# Minibinder design against a DUF4142 domain-containing protein

The target is a DUF4142 domain-containing protein from Bosea.

Target sequence: MAQGTSANRMTPETTHAAETLETGDVALGTSKTALAKVNDAALKRFAEFEVAEQDTVAKVIKAASRMSEGAPEKLSADATAVIENFKSIPAGKEFDEAYIKTQVDGHTKLLEIQNTYLDQGKDVTNRSIAMLASGLIKEHLANLQAMRRG

Starting binder sequence: SVAEEVESLMKEIVSISLKMFLSLDLERSGTTDPDEIRRLKRDRARYFERIVSDDGDGISPSLRRFAERLIAELQ

Co-folded model of the target and the binder:
């Protein structure tokens, strides 16, 4: 409940950066794991592009944070635990299904983070990032849901 | 500058994402027919154009022009 209520310590921009980086790091870590373990061609291609995209998203967020002050650099304990638990799932159908679920959950959270920022954030650069990210995340979710059915 | 770095990185994201979406479209289709591939590229270009359209305040004119050029080149 009591997140970001102190105006002197957190801004919408620093909150957006921190939450985007943390959620993105989980997507990146699980996608790197998936590159080694998935057999489904569409999932493997999704993972390949997700690694490249999330790596670049992290760079843009870190660059923008220098303009907006402060962003966490460390992977949280919670994010680390999610990635480690994911790594333990045996290759095969169970792993592929877990990857899709993890990506759907992560992208759903990531979309909420962008929308929350856009409701109250005023910085032109961060709004541009959030607007682009929102559009791309919605398409990622559509692709993931299509792969879940196929 | 930092602003230039951010814009350059956002263009990189657009390029990666567009290639990803088209690649997944093509795998889902399974086609090798050049006319079908061109049609899928046109459909994706129209879709992606809406993602980067100016219905929101936050997308810079430079990023939009870049996206439009990239989509046109996929034709």
């Amino acid at each position: 409940m009591a997140q970001g209520t102190s105006a002197n310590r957190m801004t919408p921009e620093t909150t957006h950066a921190a939450e985007t980086l943390e959620t993105g790091d989980v997507a990146l870590g699980t996608s790197k794991t998936a590159l080694a373990k998935v057999n489904d061609a569409a999932l493997k291609r999704f993972a390949e592009f997700e690694v490249a995209e999330q790596d670049t998203v992290a760079k843009v967020i870190k660059a923008a944070s220098r303009m907006s002050e402060g962003a966490p650099e460390k992977l949280s304990a919670d994010a680390t635990a999610v990635i480690e638990n994911f790594k333990s799932i045996p290759a095969g159908k169970e792993f592929d299904e877990a990857y899709i679920k993890t990506q759907v959950d992560g992208h759903t959270k990531l979309l909420e983070i962008q929308n929350t920022y856009l409701d109250q954030g005023k910085d032109v650069t961060n709004r541009s990032i959030a607007m682009l990210a929102s559009g791309l995340i919605k398409e990622h979710l559509a692709n993931l849901q299509a792969m879940r059915r196929g | 500058s930092v602003a230039e770095e951010v814009e350059s990185l956002m263009k990189e994201i657009v390029s990666i994402s567009l290639k990803m979406f088209l690649s997944l479209d093509l795998e889902r289709s399974g086609t090798t027919d050049p006319d079908e591939i061109r049609r899928l590229k046109r459909d994706r270009a129209r879709y992606f154009e809406r993602i980067v359209s100016d219905d929101g305040d936050g997308i810079s004119p430079s990023l939009r022009r870049f996206a439009e050029r990239l989509i046109a080149e996929l034709q």

All structures and binding outcomes here are computed predictions, not experimental measurements.

## Trial 1

With Glu5Val/Val6Met/Phe21Asn in the binder, predicted binding is greatly reduced. Val5 loses the contact with target Ala63, and Met6 trades target Thr125 for Ile129. Asn21 hydrogen-bonds to target Asn143 but gives up the ring's packing against Leu136 and His140. No single replacement can be blamed, and the start remains the incumbent.

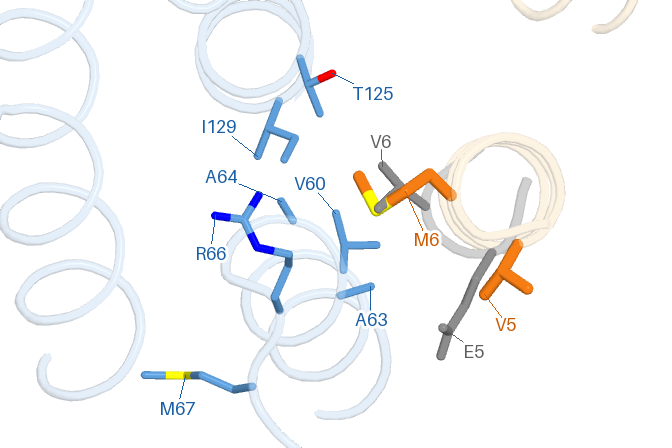
Val6Met and Glu5Val near target Val60, Ala63 and Ile129, with old side chains gray, new ones orange and target residues blue. Only one of the repeated predictions is pictured each time, with dashes for its possible hydrogen bonds; some don't hold up in repeat predictions, and the text doesn't count them.

## Trial 2

Val6Asn/Arg28Leu brings a large predicted loss. In the incumbent, Val6 sits against target Val60, Ala63, Ala64 and Thr125, and Arg28 hydrogen-bonds to target Asn143. The variant cannot be placed reliably, so its contacts are unknown, though a polar amide plausibly suits the valine's mostly nonpolar patch poorly.

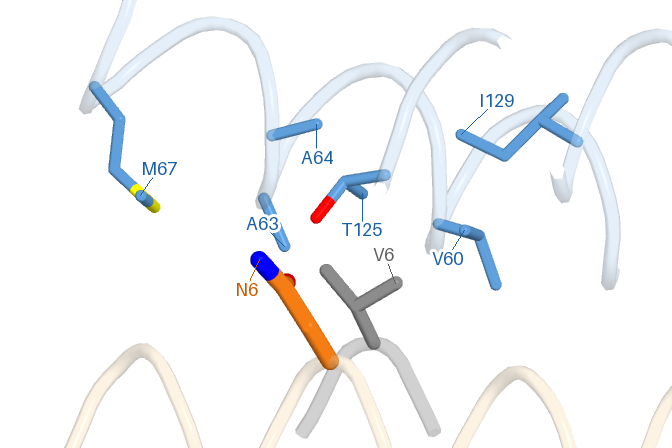
Val6Asn with target Val60, Ala63, Ala64 and Thr125.

## Trial 3

Ile13Leu, in the binder's first helix, leaves predicted binding essentially unchanged. The side chain keeps target Val57 while exchanging Thr56 and Val60 for Glu53, Leu132 and Leu136. One set of packing contacts seems to substitute for the other, and the incumbent keeps Ile13.

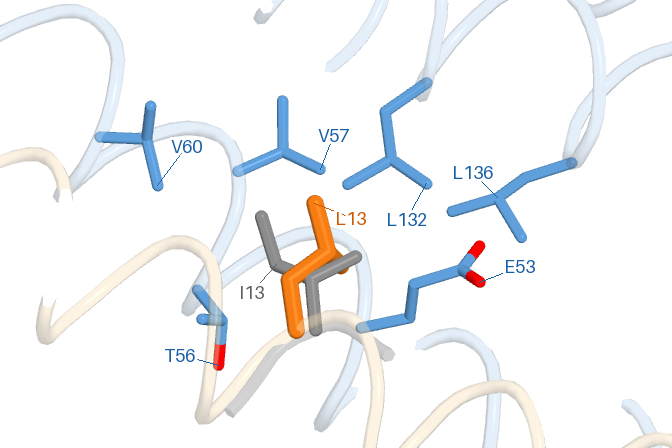
Ile13Leu among target Glu53, Val57, Val60 and Leu132.

## Trial 4

Computed binding holds about level with Met10Leu/Ser23Arg, and neither is kept. Leu10 preserves methionine's hydrophobic contacts with target Ile129 and Leu132. Arg23 loses serine's hydrogen bond to target Arg45 and puts a like charge beside it. The effects may be small or may cancel.

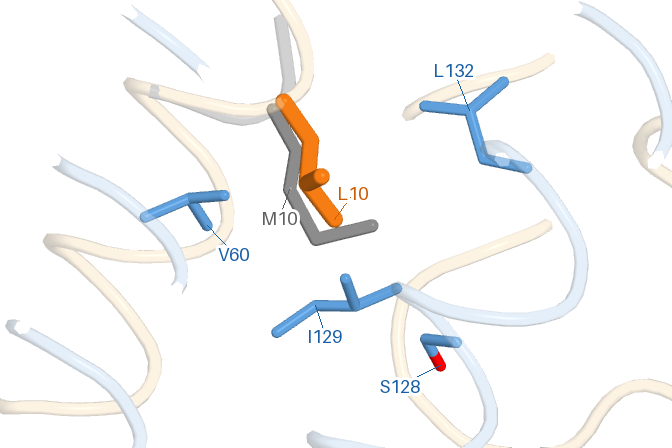
Met10Leu beside target Val60, Ser128, Ile129 and Leu132.

## Trial 5

Met20Tyr is predicted to strengthen binding and enters the incumbent. Like methionine, this first-helix tyrosine lies against target Phe46, Phe49 and His140, and it also reaches Arg45. Elsewhere, binder Ile51 and Val52 gain contact with target Leu132. The added packing may outweigh the hydrogen bonds lost by binder Ser17 and Ser23.

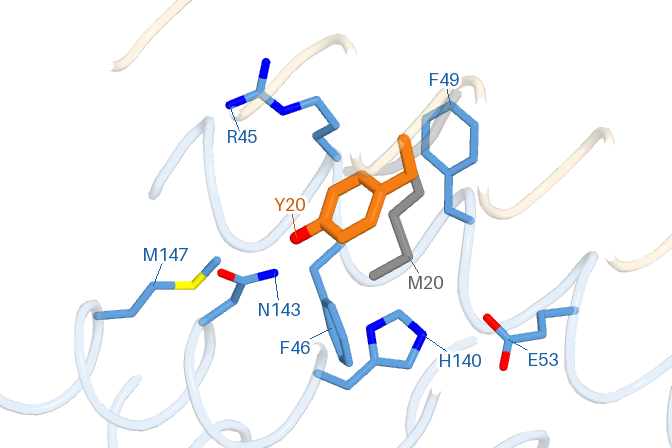
Met20Tyr with target Arg45, Phe46, Phe49 and His140.

## Trial 6

The modelled interface deteriorates with Phe21Ile. Phenylalanine spans target Leu136, Glu139 and His140, whereas isoleucine touches only Glu139. It probably sacrifices the ring's packing without offering a polar interaction in return.

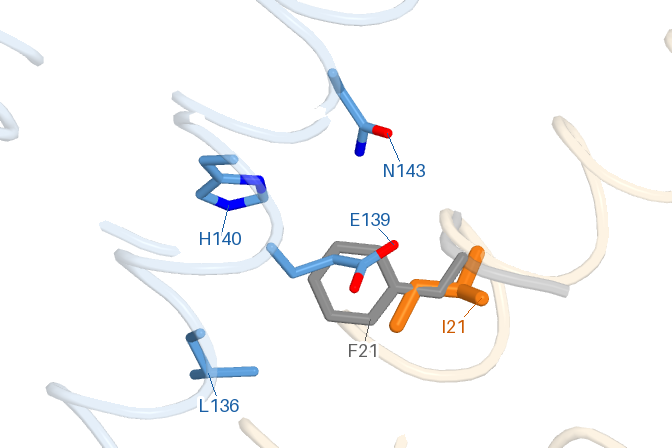
Phe21Ile near target Leu136, Glu139 and His140.

## Trial 7

Under Leu9Tyr/Phe21Asp/Asp55Ala, computed binding goes down. Tyr9 keeps target Lys59 and Val60 but shifts from Thr56 to Ala63. Asp21 brings a negative charge close to target Glu139, and Ala55 loses aspartate's hydrogen bond to target Ser128. Repulsion is a plausible contributor, but it is not tested alone.

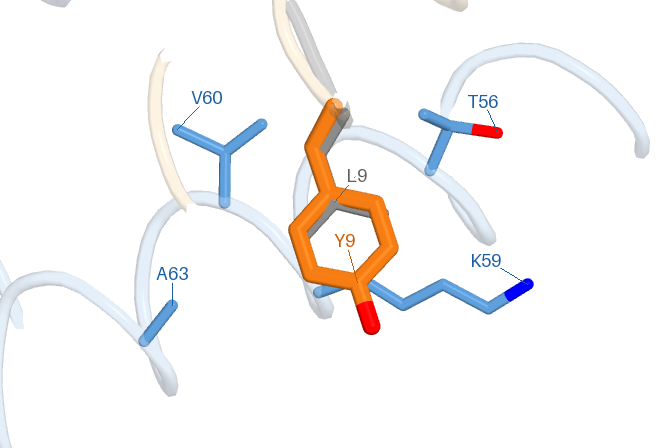
Leu9Tyr beside target Thr56, Lys59, Val60 and Ala63.

## Trial 8

Arg44Leu, in the binder's second helix, is predicted to weaken binding sharply. Arginine forms a salt bridge with target Glu139, while leucine makes no lasting contact. The likely cost is that this carboxylate is left without a positive partner on the binder.

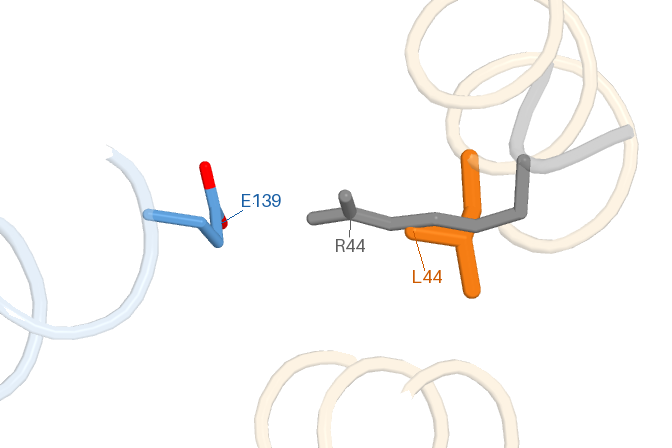
Arg44Leu and target Glu139.

## Trial 9

Tyr20Phe gives a predicted loss, so tyrosine stays. The ring still meets target Phe46, Phe49 and His140 but no longer reaches Arg45, and binder Phe48 and Val52 lose touch with target Leu132. Aromatic character alone therefore seems not to explain tyrosine's advantage.

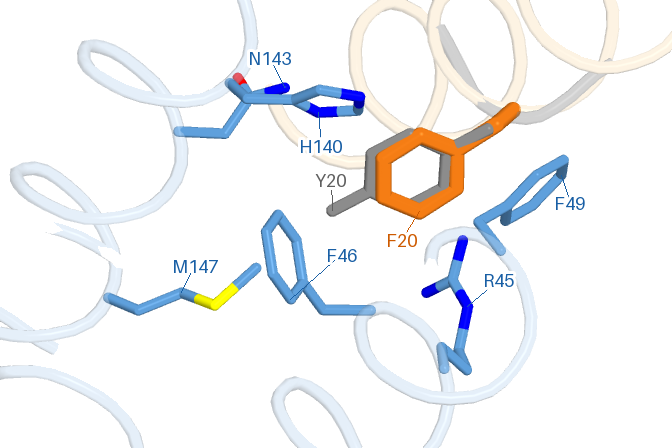
Tyr20Phe among target Arg45, Phe46, Phe49 and His140.

## Trial 10

With Phe21Ser/Tyr47Arg, predicted binding is improved, and both are carried forward. Ser21 gives up the ring's contacts and touches target Phe49, while binder Ser17 regains its hydrogen bond to target Glu53. Arg47 exchanges tyrosine's hydrogen bond to the backbone of target Gly135 for a salt bridge with Glu139. Charge pairing may drive the gain, although the replacements are not separated.

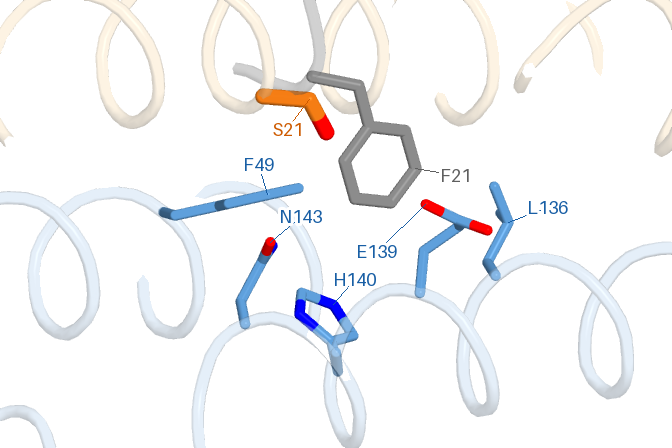
Phe21Ser with target Phe49, Leu136, Glu139 and His140.

## Trial 11

Val6Asn/Ser17Leu/Ile51Tyr sends computed binding far down. Asn6 only grazes the patch that valine fills, losing target Val60 and Ile129. Leu17 cannot make serine's hydrogen bond to target Glu53, and Tyr51, like isoleucine, rests on target Gly135. Val6Asn again accompanies a large loss, which suggests a need for nonpolar packing there without proving it.

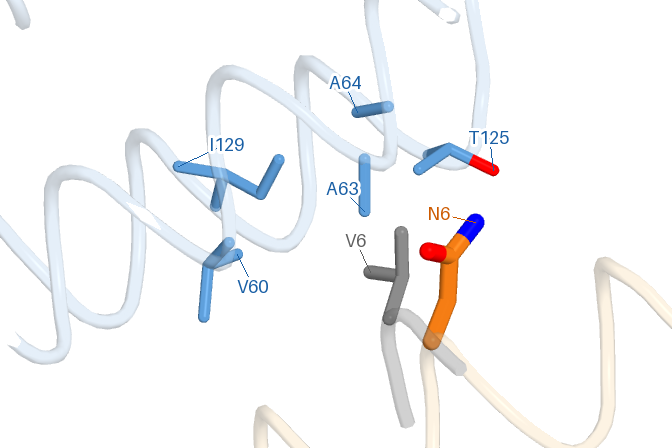
Val6Asn near target Val60, Ala63, Ala64 and Ile129.

## Trial 12

Predicted binding is reduced by Leu24Gln/Arg28Leu, late in the binder's first helix. Gln24 hydrogen-bonds to the backbone of target Asn143 but abandons leucine's contacts with Ala42 and Arg45. Leu28 loses arginine's contact with target Met147 and only brushes Ala146. The new bond apparently does not repay the lost packing.

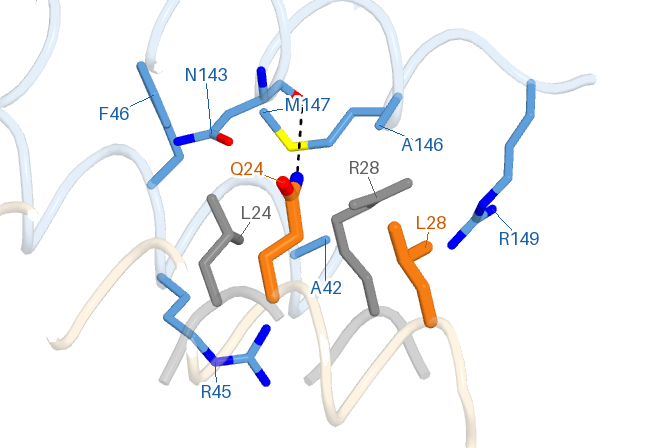
Leu24Gln/Arg28Leu with target Ala42, Arg45, Asn143 and Met147.

## Trial 13

Val14Trp/Asp57Phe makes no clear difference to predicted binding, and the incumbent stands. Trp14 touches target Leu132 just as valine does. In the binder's loop, Asp57 scarcely reaches target Met131, while Phe57 settles against Leu132 and binder Ile59 loses that contact. The extra bulk seems mostly to redistribute packing.

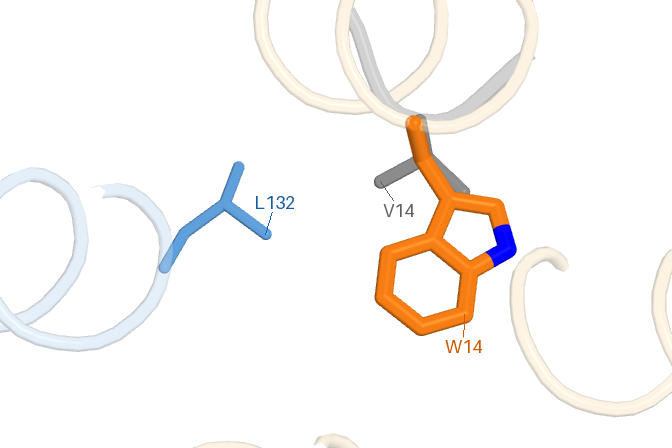
Val14Trp beside target Leu132.

## Trial 14

With Ile51His, the modelled interface deteriorates severely. Histidine keeps isoleucine's contact with target Gly135, adds Lys138 and hydrogen-bonds to Glu139, so its own contacts do not explain the result. Contacts also shift along the binder's first helix, and one possibility is that a polar ring fits poorly over the glycine and disturbs the pose.

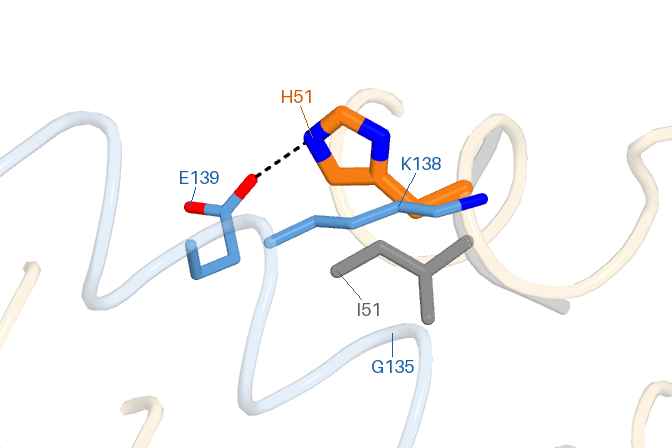
Ile51His near target Gly135, Lys138 and Glu139, with the old binder laid onto the new pose.

## Trial 15

Tyr20Met/Arg44Leu/Asp55Ile yields a predicted gain and becomes the incumbent. Tyr20 by now lies against target Glu48, Phe49 and Ala52, and methionine returns to the cluster of Phe46, Phe49 and His140. Ile55 covers target Met131 and Leu132, a hydrophobic surface that aspartate leaves unused.

Leu44 loses the salt bridge to target Glu139, as in trial 8, but binder Arg47 now supplies one, which probably makes the replacement tolerable. The gain cannot be assigned to any one change.

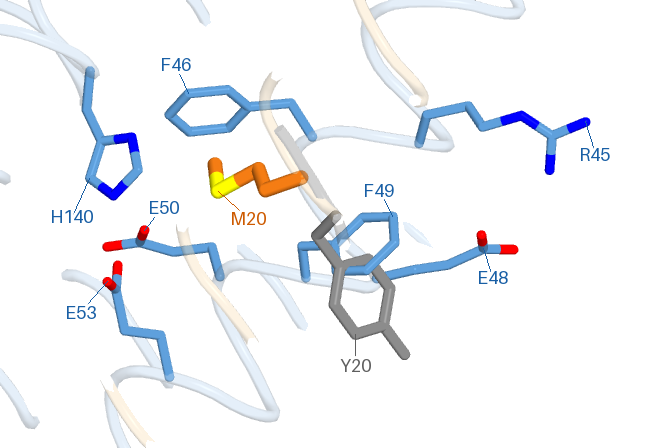
Tyr20Met among target Phe46, Glu48, Phe49 and His140.

## Trial 16

After Glu12Leu/Gly58Thr, predicted binding is about the same, so neither is adopted. Leu12 contacts target Thr56 as glutamate does. Thr58 keeps the loop's backbone hydrogen bond to target Ser128 and adds packing against Met131, perhaps offset by binder Val6 losing target Thr125.

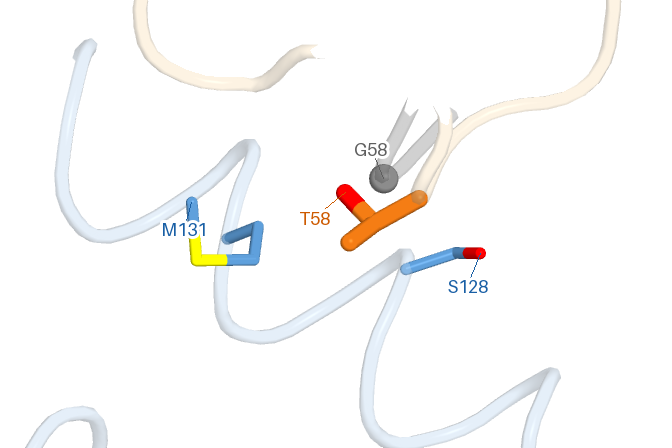
Gly58Thr with target Ser128 and Met131.

## Final design and what the target wants

The best design comes from trial 15, with predicted binding far above that of the start. It carries Phe21Ser/Arg44Leu/Tyr47Arg/Asp55Ile, and position 20 is methionine again.

Final binder sequence: SVAEEVESLMKEIVSISLKMSLSLDLERSGTTDPDEIRRLKRDLARRFERIVSDIGDGISPSLRRFAERLIAELQ

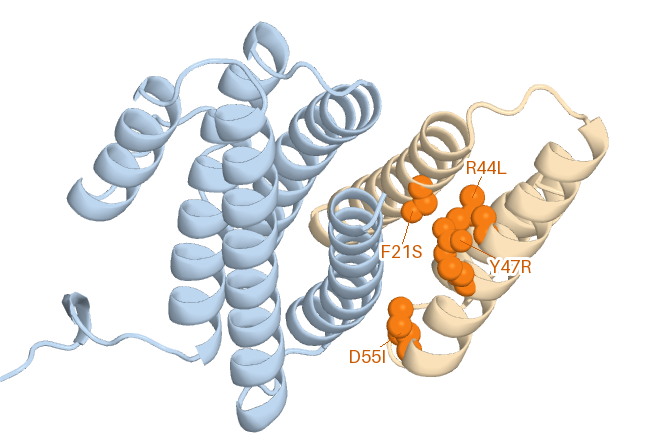
The final complex, with the target pale blue, the binder pale orange and side chains that differ from the start as orange spheres.

The predictions favor a nonpolar face along the binder's first helix. Val6, Leu9, Met10 and Ile13 cover the surface around target Val60 and Ile129, while Met20 and Leu24 meet the region around target Phe46. Binder position 20 accepts methionine or tyrosine depending on context, with phenylalanine behind tyrosine. Small polar side chains, Ser17 and Ser21, supply hydrogen bonds to target Glu53, Glu139, His140 and Asn143.

On the second helix, the predictions favor an arginine at position 44 or 47 to pair with target Glu139, isoleucine at 51 over target Gly135 and, less certainly, a hydrophobic residue at 55 against target Met131 and Leu132.

They argue most directly against leaving target Glu139 without a positive partner, and against histidine at binder position 51 or isoleucine at 21. Polar residues at 6 or 24 and an acid at 21 also look unfavorable, though these appear only in combined replacements.